User: Here is a 65-residue minibinder and its target, a polymerase nucleotidyl transferase domain-containing protein from Pseudomonadota.

Target: MVRRIKTAELELRRRGVAHLSVFGSVAKGLERQDSDVDIAVDIEPGRSFSVIRMEDTRLMLEDVLGRPVDLGETSTLRPHIRESFEQDRVQVF

Starting design: SEEEERERRKTLRVIAEFYARQEEKGREVNDPLKELRKQFPDSYDKALEQYKEIFEEVKEERRRR

A model of the two together, with the target as the first chain:
């Protein structure tokens, strides 16, 4: 999973993604076969990242991983999830 | 134009699906009005009215999935 996302690192950076982490059940090794892959991204400072580009990026990641992806900015995580995220996430880049 | 209208509705639907998914996943929902101002600076009022209709349609469709 992490290796597959790494193959897309240059394209993700070209789109304006500065950092990408996997979190949630997949990062903890608790996922079911049909579980969404929870991914959080940070956008390069000074860049805008539209909802349209976010959705295109989500679809690209689904193609790369062959599984459903939930994608959003780290800043949209609920407050108590953010603490758990910082402890449990797997930062891909 | 008819093409502009079609493209606006298509874009609004992508935005509506995104925010509906965010609500389902329990993320903090960013203000969609800010995105509408970015995408449709010259037609914001029209885009907002269309968005409200499209968003309710999207939520209803997703409930039926």
């Amino acid at each position: 999973m992490v290796r597959r996302i790494k193959t897309a690192e240059l394209e993700l950076r070209r789109r304006g993604v500065a950092h990408l982490s996997v979190f949630g059940s997949v990062a903890k090794g608790l996922e079911r076969q049909d579980s969404d892959v929870d991914i959080a991204v940070d956008i390069e400072p000074g860049r805008s990242f539209s909802v349209i580009r976010m959705e295109d990026t989500r679809l690209m990641l689904e193609d790369v991983l062959g599984r459903p992806v939930d994608l959003g900015e780290t800043s949209t995580l609920r407050p108590h999830i953010r603490e758990s995220f910082e402890q449990d996430r797997v930062q891909v880049f | 134009s008819e093409e502009e209208e079609r493209e606006r509705r298509k874009t609004l639907r992508v935005i509506a699906e995104f925010y509906a998914r965010q609500e389902e996943k329990g993320r903090e929902v960013n203000d969609p009005l800010k995105e509408l101002r970015k995408q449709f600076p010259d037609s914001y009022d029209k885009a907002l009215e269309q968005y409200k209709e499209i968003f309710e349609e999207v939520k209803e469709e997703r409930r039926r999935r």

How does the binder sit?

Advisor: Its first helix lays T11, V14, I15, F18 and Y19 against a target helix bearing V51, I52, M54 and E55, while K25 pairs with target D36. The following loop reaches the target's strands and its T76–R78 loop, and E35 in the second helix meets target V51. All structures and binding outcomes here are computed, not measured.

User: Binder N30, in the loop, only grazes target T76. Would N30Q be worth keeping?

Advisor: Yes, predicted binding improves greatly, and the mutation is carried forward. Q30 rests against target T76, probably thanks to its extra reach. Binder R27 also gains contacts with target L77 and R78, while losing its salt bridge to D70.

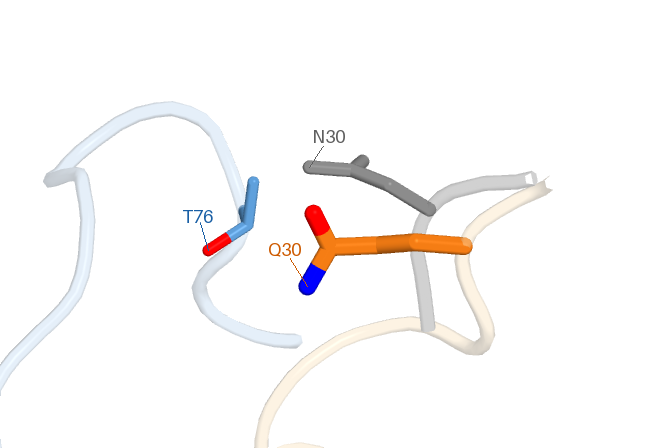
N30Q beside target T76, with the old side chain gray, the new one orange and target residues blue. In every panel, a dashed line is a polar contact in that particular model; the text goes by what most predictions agree on, which may be fewer bonds.

User: Binder R21 touches target R58 and D70, E23 hydrogen-bonds through its backbone to target R78, and R27 bonds to target I39, E73, T76 and R78. Is R21A/E23K/R27K an improvement over the best design so far?

Advisor: No, it is predicted to be a large step backward, and no reliable bound arrangement emerges. Losing both arginines' polar contacts may be responsible, but the three effects cannot be separated.

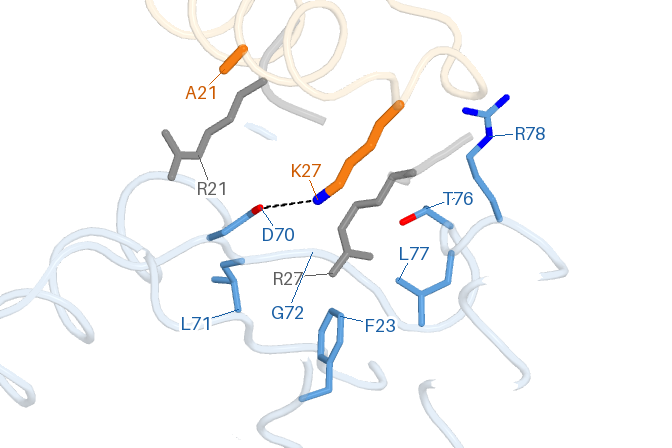
R27K and R21A near target D70, G72, T76 and R78.

User: Binder E28 shares a backbone hydrogen bond with target T76 and leans on R78. Does E28D improve or worsen binding?

Advisor: It worsens predicted binding sharply. D28 keeps both contacts and even adds a salt bridge to target R78, so its own contacts do not explain the drop.

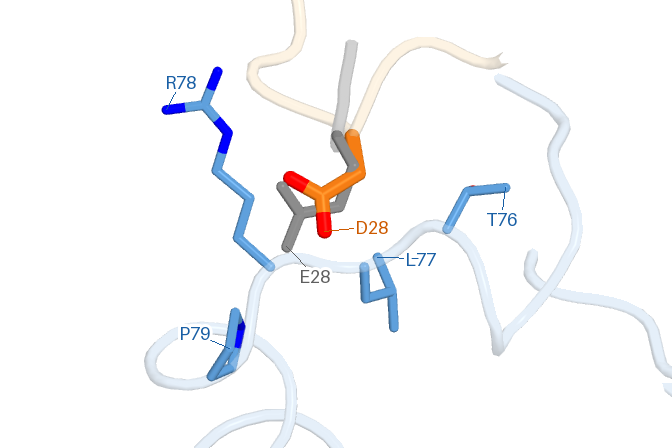
E28D beside target T76, L77, R78 and P79.

User: Binder K25 pairs with target D36 and D70, R27 bonds to the target's strands, and E35 holds target S50 and V51. Is binding stronger or weaker with K25N/R27G/E35V?

Advisor: Much weaker in the prediction, with no dependable placement on the target. Stripping three charged anchors at once is a plausible cause.

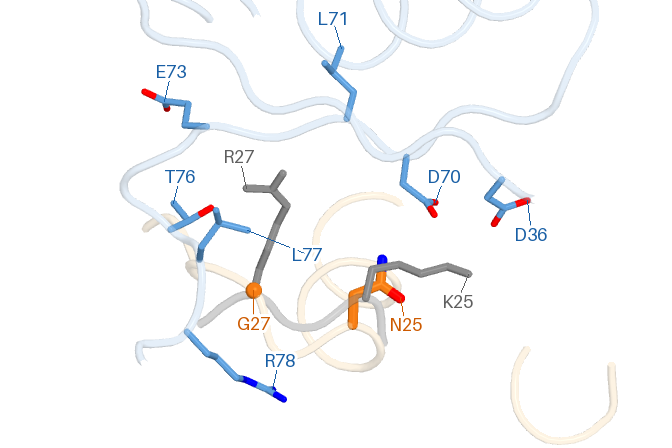
R27G and K25N laid onto the earlier design's pose, near target D36, D70 and T76.

User: Binder F18 lies on target V51 and M54, R27 bonds to the backbone of target I39 and E73, and K38 skims target S48 to S50. Is the F18H/R27Y/K38R mutant predicted to bind more strongly?

Advisor: Yes, it appears to, and it becomes the best design so far. H18 keeps the same partners, and R38 settles against target S50. Y27 loses those two bonds but still covers target G72, T76 and L77, suggesting that a flat ring suits this surface. No single mutation can take the credit.

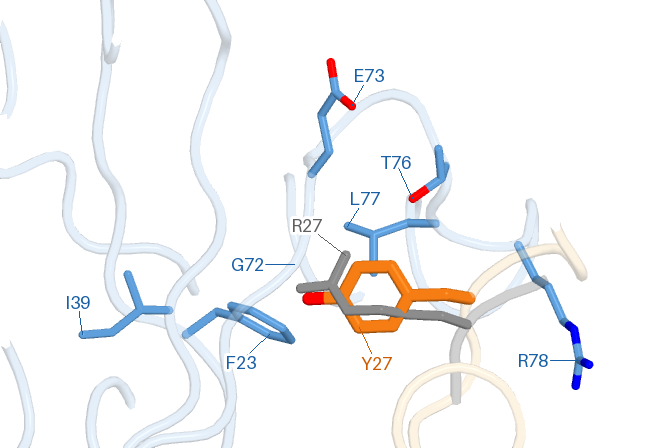
R27Y among target I39, G72, T76 and L77.

User: Binder V14 touches target I52 and E55, Y27 covers target G72, T76 and L77, and R38 meets target S50. Does V14R/Y27R/R38K improve recognition?

Advisor: No, modelled recognition worsens greatly. R14 trades target E55 for a salt bridge to D56, R27 regains its hydrogen bonds, and K38 hardly reaches the target. Since the other two mutations restore earlier residues, suspicion falls on the long, charged R14 beside hydrophobic target I52.

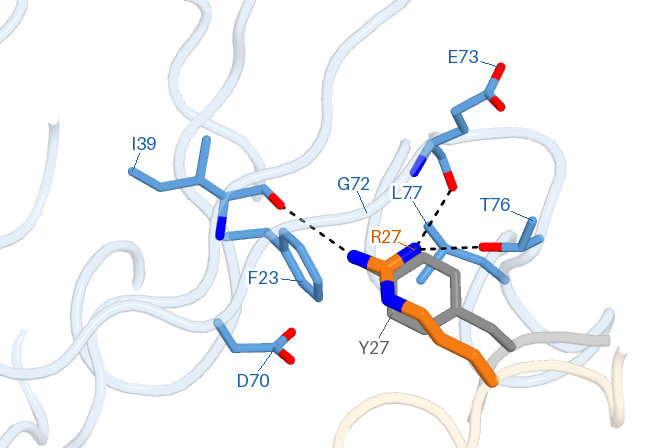
Y27R near target I39, D70, E73 and T76.

User: Binder Y27 covers that same patch, E28 contacts target T76 and R78, and V29 brushes target R78. Would Y27R/E28Y/V29D be worth adopting?

Advisor: Yes, predicted binding improves, and all three are carried forward. The loop's roles shift by one residue. Y28 takes over the patch and hydrogen-bonds to the backbone of target I39 and G72, while D29 inherits the backbone bond to target T76. R27 now meets target F23 and forms a salt bridge with D38. The gain may come from accommodating both a ring and a charge pair.

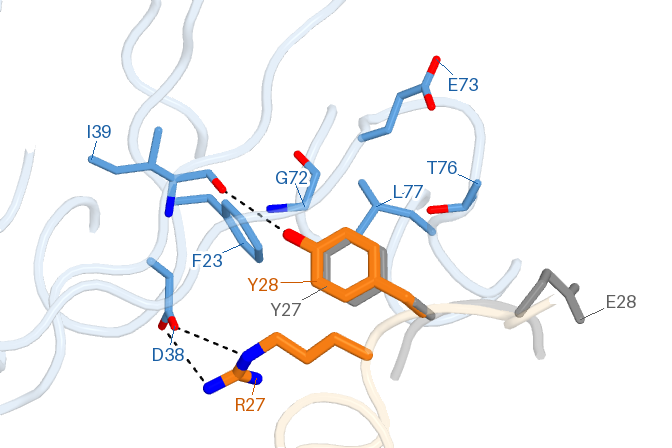
Y27R and E28Y among target F23, D38, I39, G72 and T76.

User: In the binder's first helix, H18 touches target V51 and M54, Y19 touches target V51, and R21 pairs with target E55 beside R58. Is H18F/Y19M/R21N an improvement?

Advisor: No, the prediction is a major setback. F18 adds contact with target E55, but M19 has no lasting partner and N21 only grazes target D70. The losses at 19 and 21 are the likelier causes.

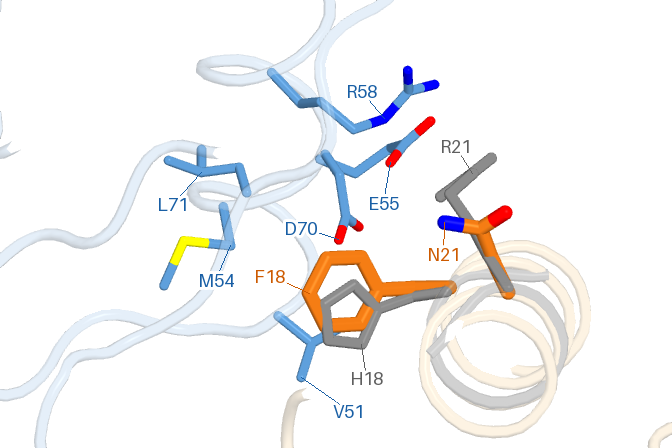
H18F and R21N facing target V51, M54, E55 and R58.

User: Binder K25 forms a salt bridge with target D36 and lies against D70. Does K25R improve or worsen binding?

Advisor: Neither; it is predicted to be neutral, so K25 stays. R25 bridges both D36 and D38 on the target, but lysine may already supply the charge this acidic patch needs.

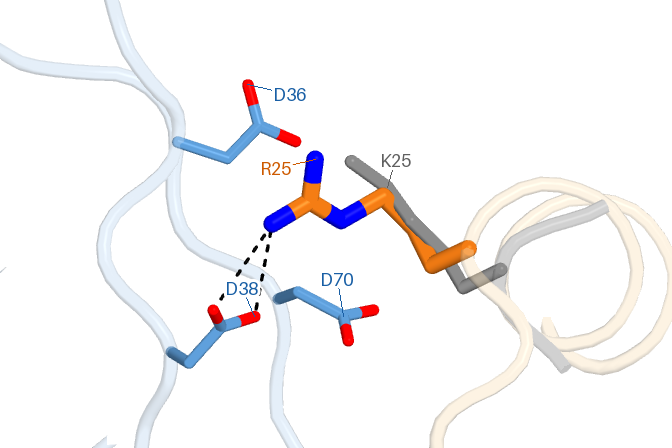
K25R beside target D36, D38 and D70.

User: Binder E35 touches target S50 and V51 and hydrogen-bonds to the latter's backbone. Stronger or weaker with E35P?

Advisor: Weaker, as modelled. P35 makes no persistent contact, and binder R38 loses its bond to the backbone of target F49. Proline cannot replace glutamate's hydrogen bond and may also distort the second helix.

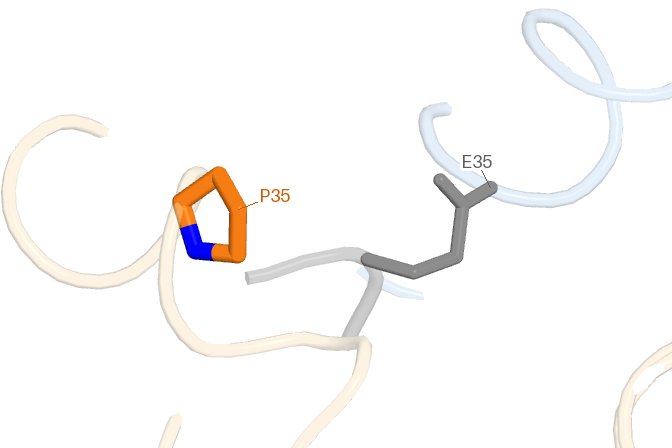
E35P, with the old binder laid onto the new pose.

User: Binder G26 bonds through its backbone to target R78. Is the G26Q mutant predicted to bind more strongly?

Advisor: No, it appears comparable, and glycine stays. Q26 also hydrogen-bonds to target R78, so one bond probably just replaces another.

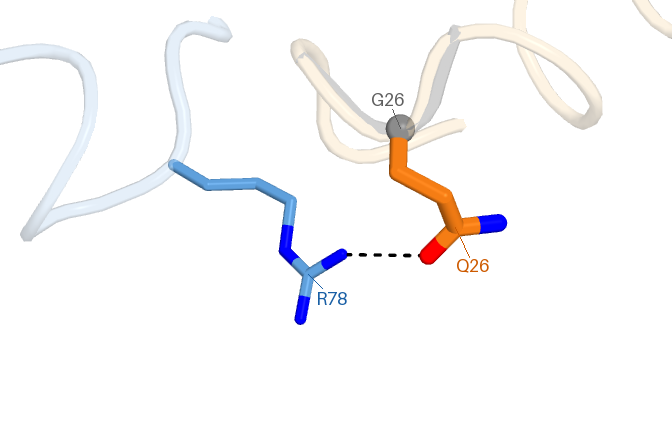
G26Q beside target R78.

User: Binder H18 rests on target V51 and M54, while E35 and R38 bond to the target backbone at V51 and F49. Does H18W/E35T/R38S improve recognition?

Advisor: No, predicted recognition worsens. W18 spreads onto target E55, R58 and L71, but the shorter T35 and S38 lose both hydrogen bonds. Either the larger ring fails to compensate, or its bulk is itself a cost.

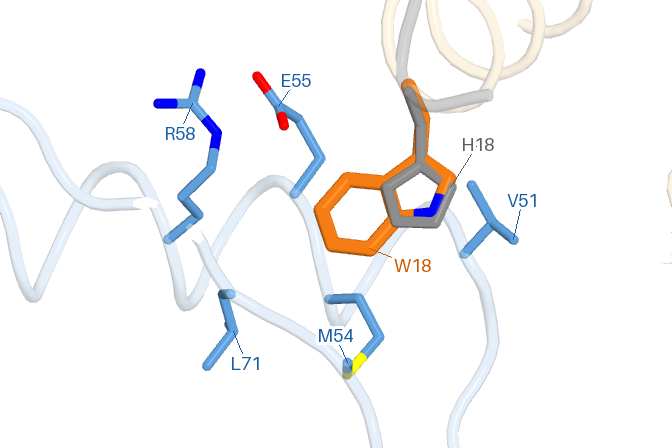
H18W against target V51, M54, E55, R58 and L71.

User: Binder I15 touches target V51, D29 pairs backbones with target T76, and R38 bonds to target F49. Would I15L/D29E/R38K be worth keeping?

Advisor: Not especially; computed binding barely changes. L15 adds target I52 and E29 adds target R78, while K38 disengages and binder H18 and Y19 lose some packing. Gains and losses may cancel.

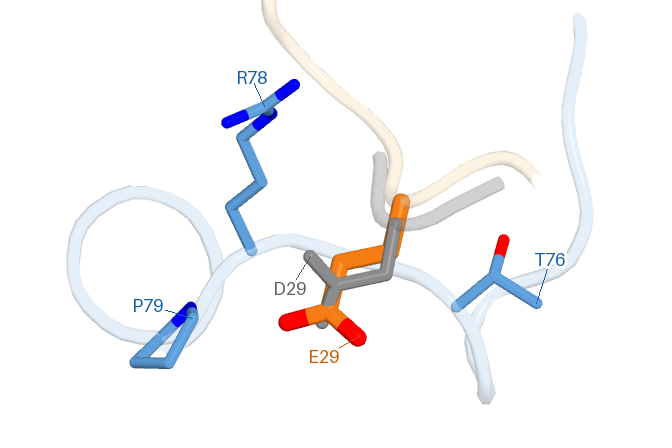
D29E near target T76, R78 and P79.

User: Binder D29 still has that backbone bond to target T76. Is D29Y an improvement over the best design so far?

Advisor: No, it is predicted to be on par, so D29 remains. Y29 keeps the bond and lies along target L77, R78 and P79. The backbone seems to matter more than the side chain here.

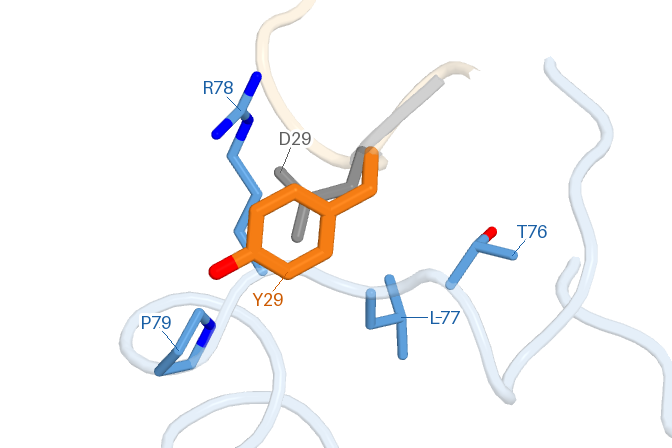
D29Y alongside target T76, L77, R78 and P79.

User: Binder T11 touches target I52, Y28 bonds to target I39 and G72, and R38 bonds to target F49. Does T11L/Y28W/R38E help or hurt?

Advisor: Neither; it looks neutral in the prediction and is not adopted. L11 keeps its partner and E38 loses contact. W28 covers target F23, A40, L71, G72 and L77 and hydrogen-bonds to D70, which suggests the site can accept another aromatic ring.

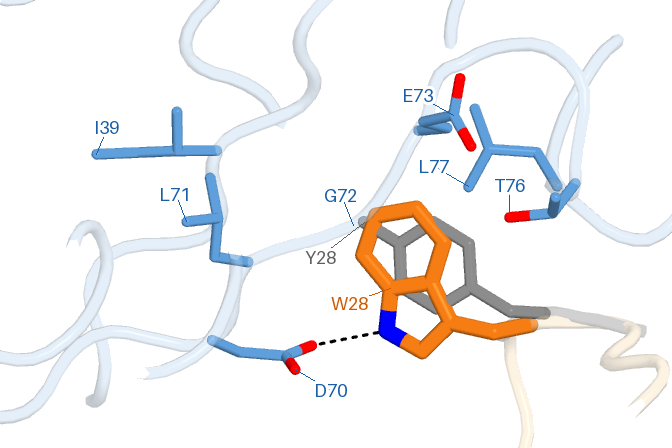
Y28W among target D70, L71, G72 and L77.

User: Binder T11 sits against target I52. Stronger or weaker with T11I alone?

Advisor: Neither; predicted binding is about equal, and T11 stays. I11 touches the same residue, so extra hydrophobicity apparently adds little here.

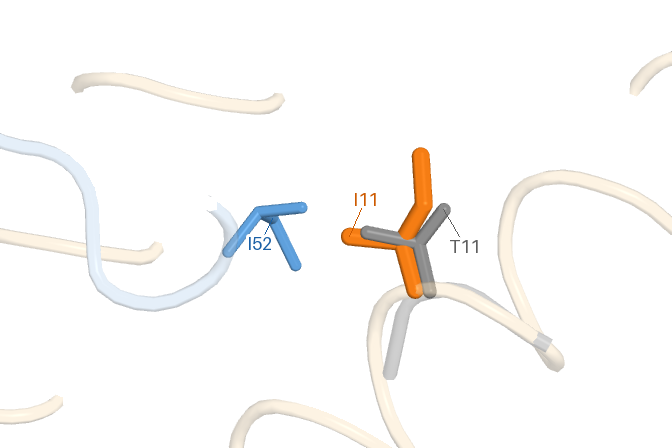
T11I beside target I52.

User: Binder R21 meets target E55 and R58, R27 engages target F23, D38 and R78, and D29 bonds to target T76. Is R21I/R27L/D29N predicted to bind more strongly?

Advisor: No, it appears to bind more weakly. The loop's backbone bonds survive and L27 touches target F23 and I81, but I21 scarcely reaches the target. Losing the salt bridges to target E55 and D38 is a likely cost.

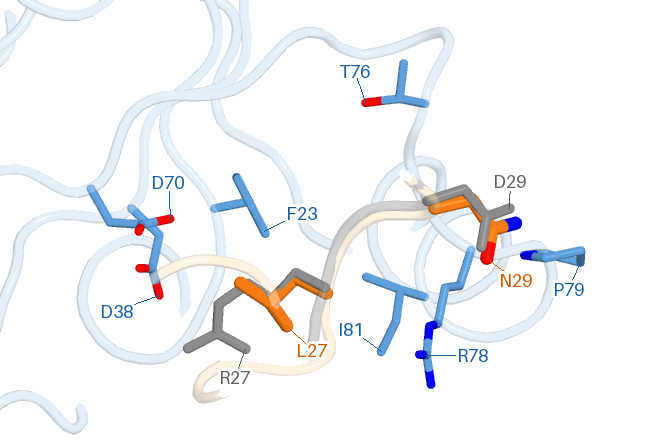
R27L and D29N near target F23, D38, T76 and I81.

User: Binder Y19 leans on target V51. Does Y19F improve recognition?

Advisor: Yes, predicted recognition improves, and the mutation is kept. F19 still meets target V51, while binder Y28 gains target F23 and Q30 regains target T76. Dropping the hydroxyl may suit the nonpolar valine, though the contact at 19 alone does not explain the gain.

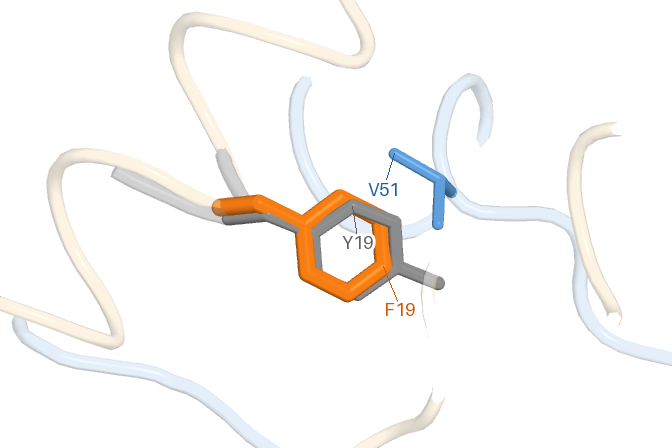
Y19F beside target V51.

User: Binder R21 lies against target R58 despite their like charges. Would R21Y be worth keeping?

Advisor: No, predicted binding declines steeply. Y21 instead hydrogen-bonds to target D36 and touches D70, and binder I15 loses target V51. Arginine may suit the acidic surroundings, having paired with target E55 or D70 in earlier designs.

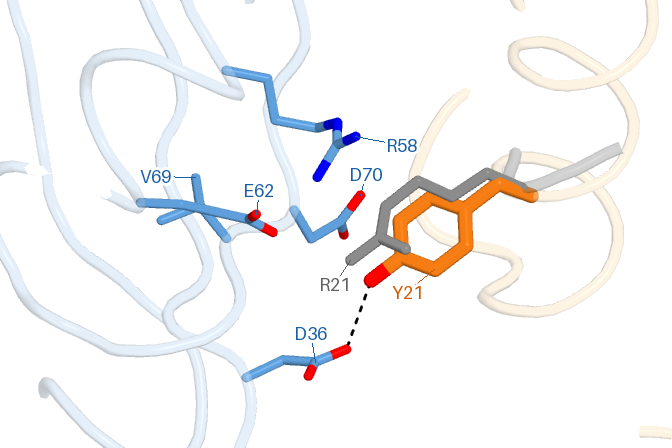
R21Y among target D36, R58 and D70.

User: Which design comes out best overall?

Advisor: The one carrying F18H/Y19F/E28Y/V29D/N30Q/K38R, which has a confidently modelled interface and is predicted to bind far better than the start.

Final design: SEEEERERRKTLRVIAEHFARQEEKGRYDQDPLKELRRQFPDSYDKALEQYKEIFEEVKEERRRR

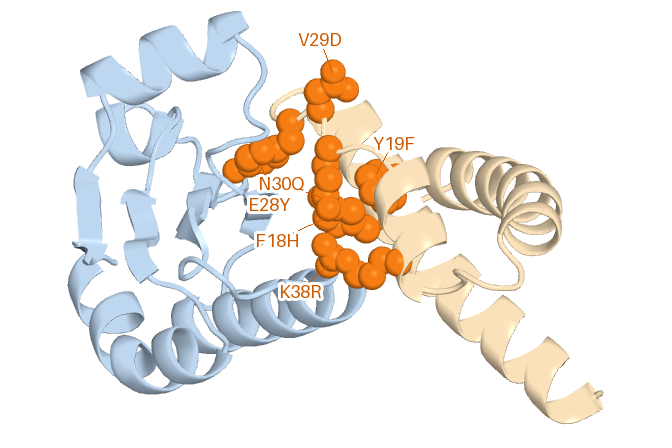
The final complex, with the target pale blue, the binder pale orange and side chains that differ from the start as orange spheres.

User: What does this target want from a binder?

Advisor: The predictions favor a largely nonpolar helix face over target V51 and I52, made of binder V14, I15 and F19, with a modest ring such as histidine at 18. They also favor arginine at 21 and positive charges at 25 and 27, facing target D36 and D38.

In the binder's loop, they favor an aromatic residue at 28 over target G72 and L77, backbone bonds from 27 and 29 to target R78 and T76, and glutamine at 30. In the second helix, E35 and R38 have the reach to hydrogen-bond to the target backbone. Binder positions 11, 26 and 29 appear tolerant.

The predictions argue against replacing binder R21 or E35, since every mutant that does so fares worse, though only R21Y and E35P isolate the effect. Aspartate at 28 is also disfavored, as is, less certainly, arginine at 14.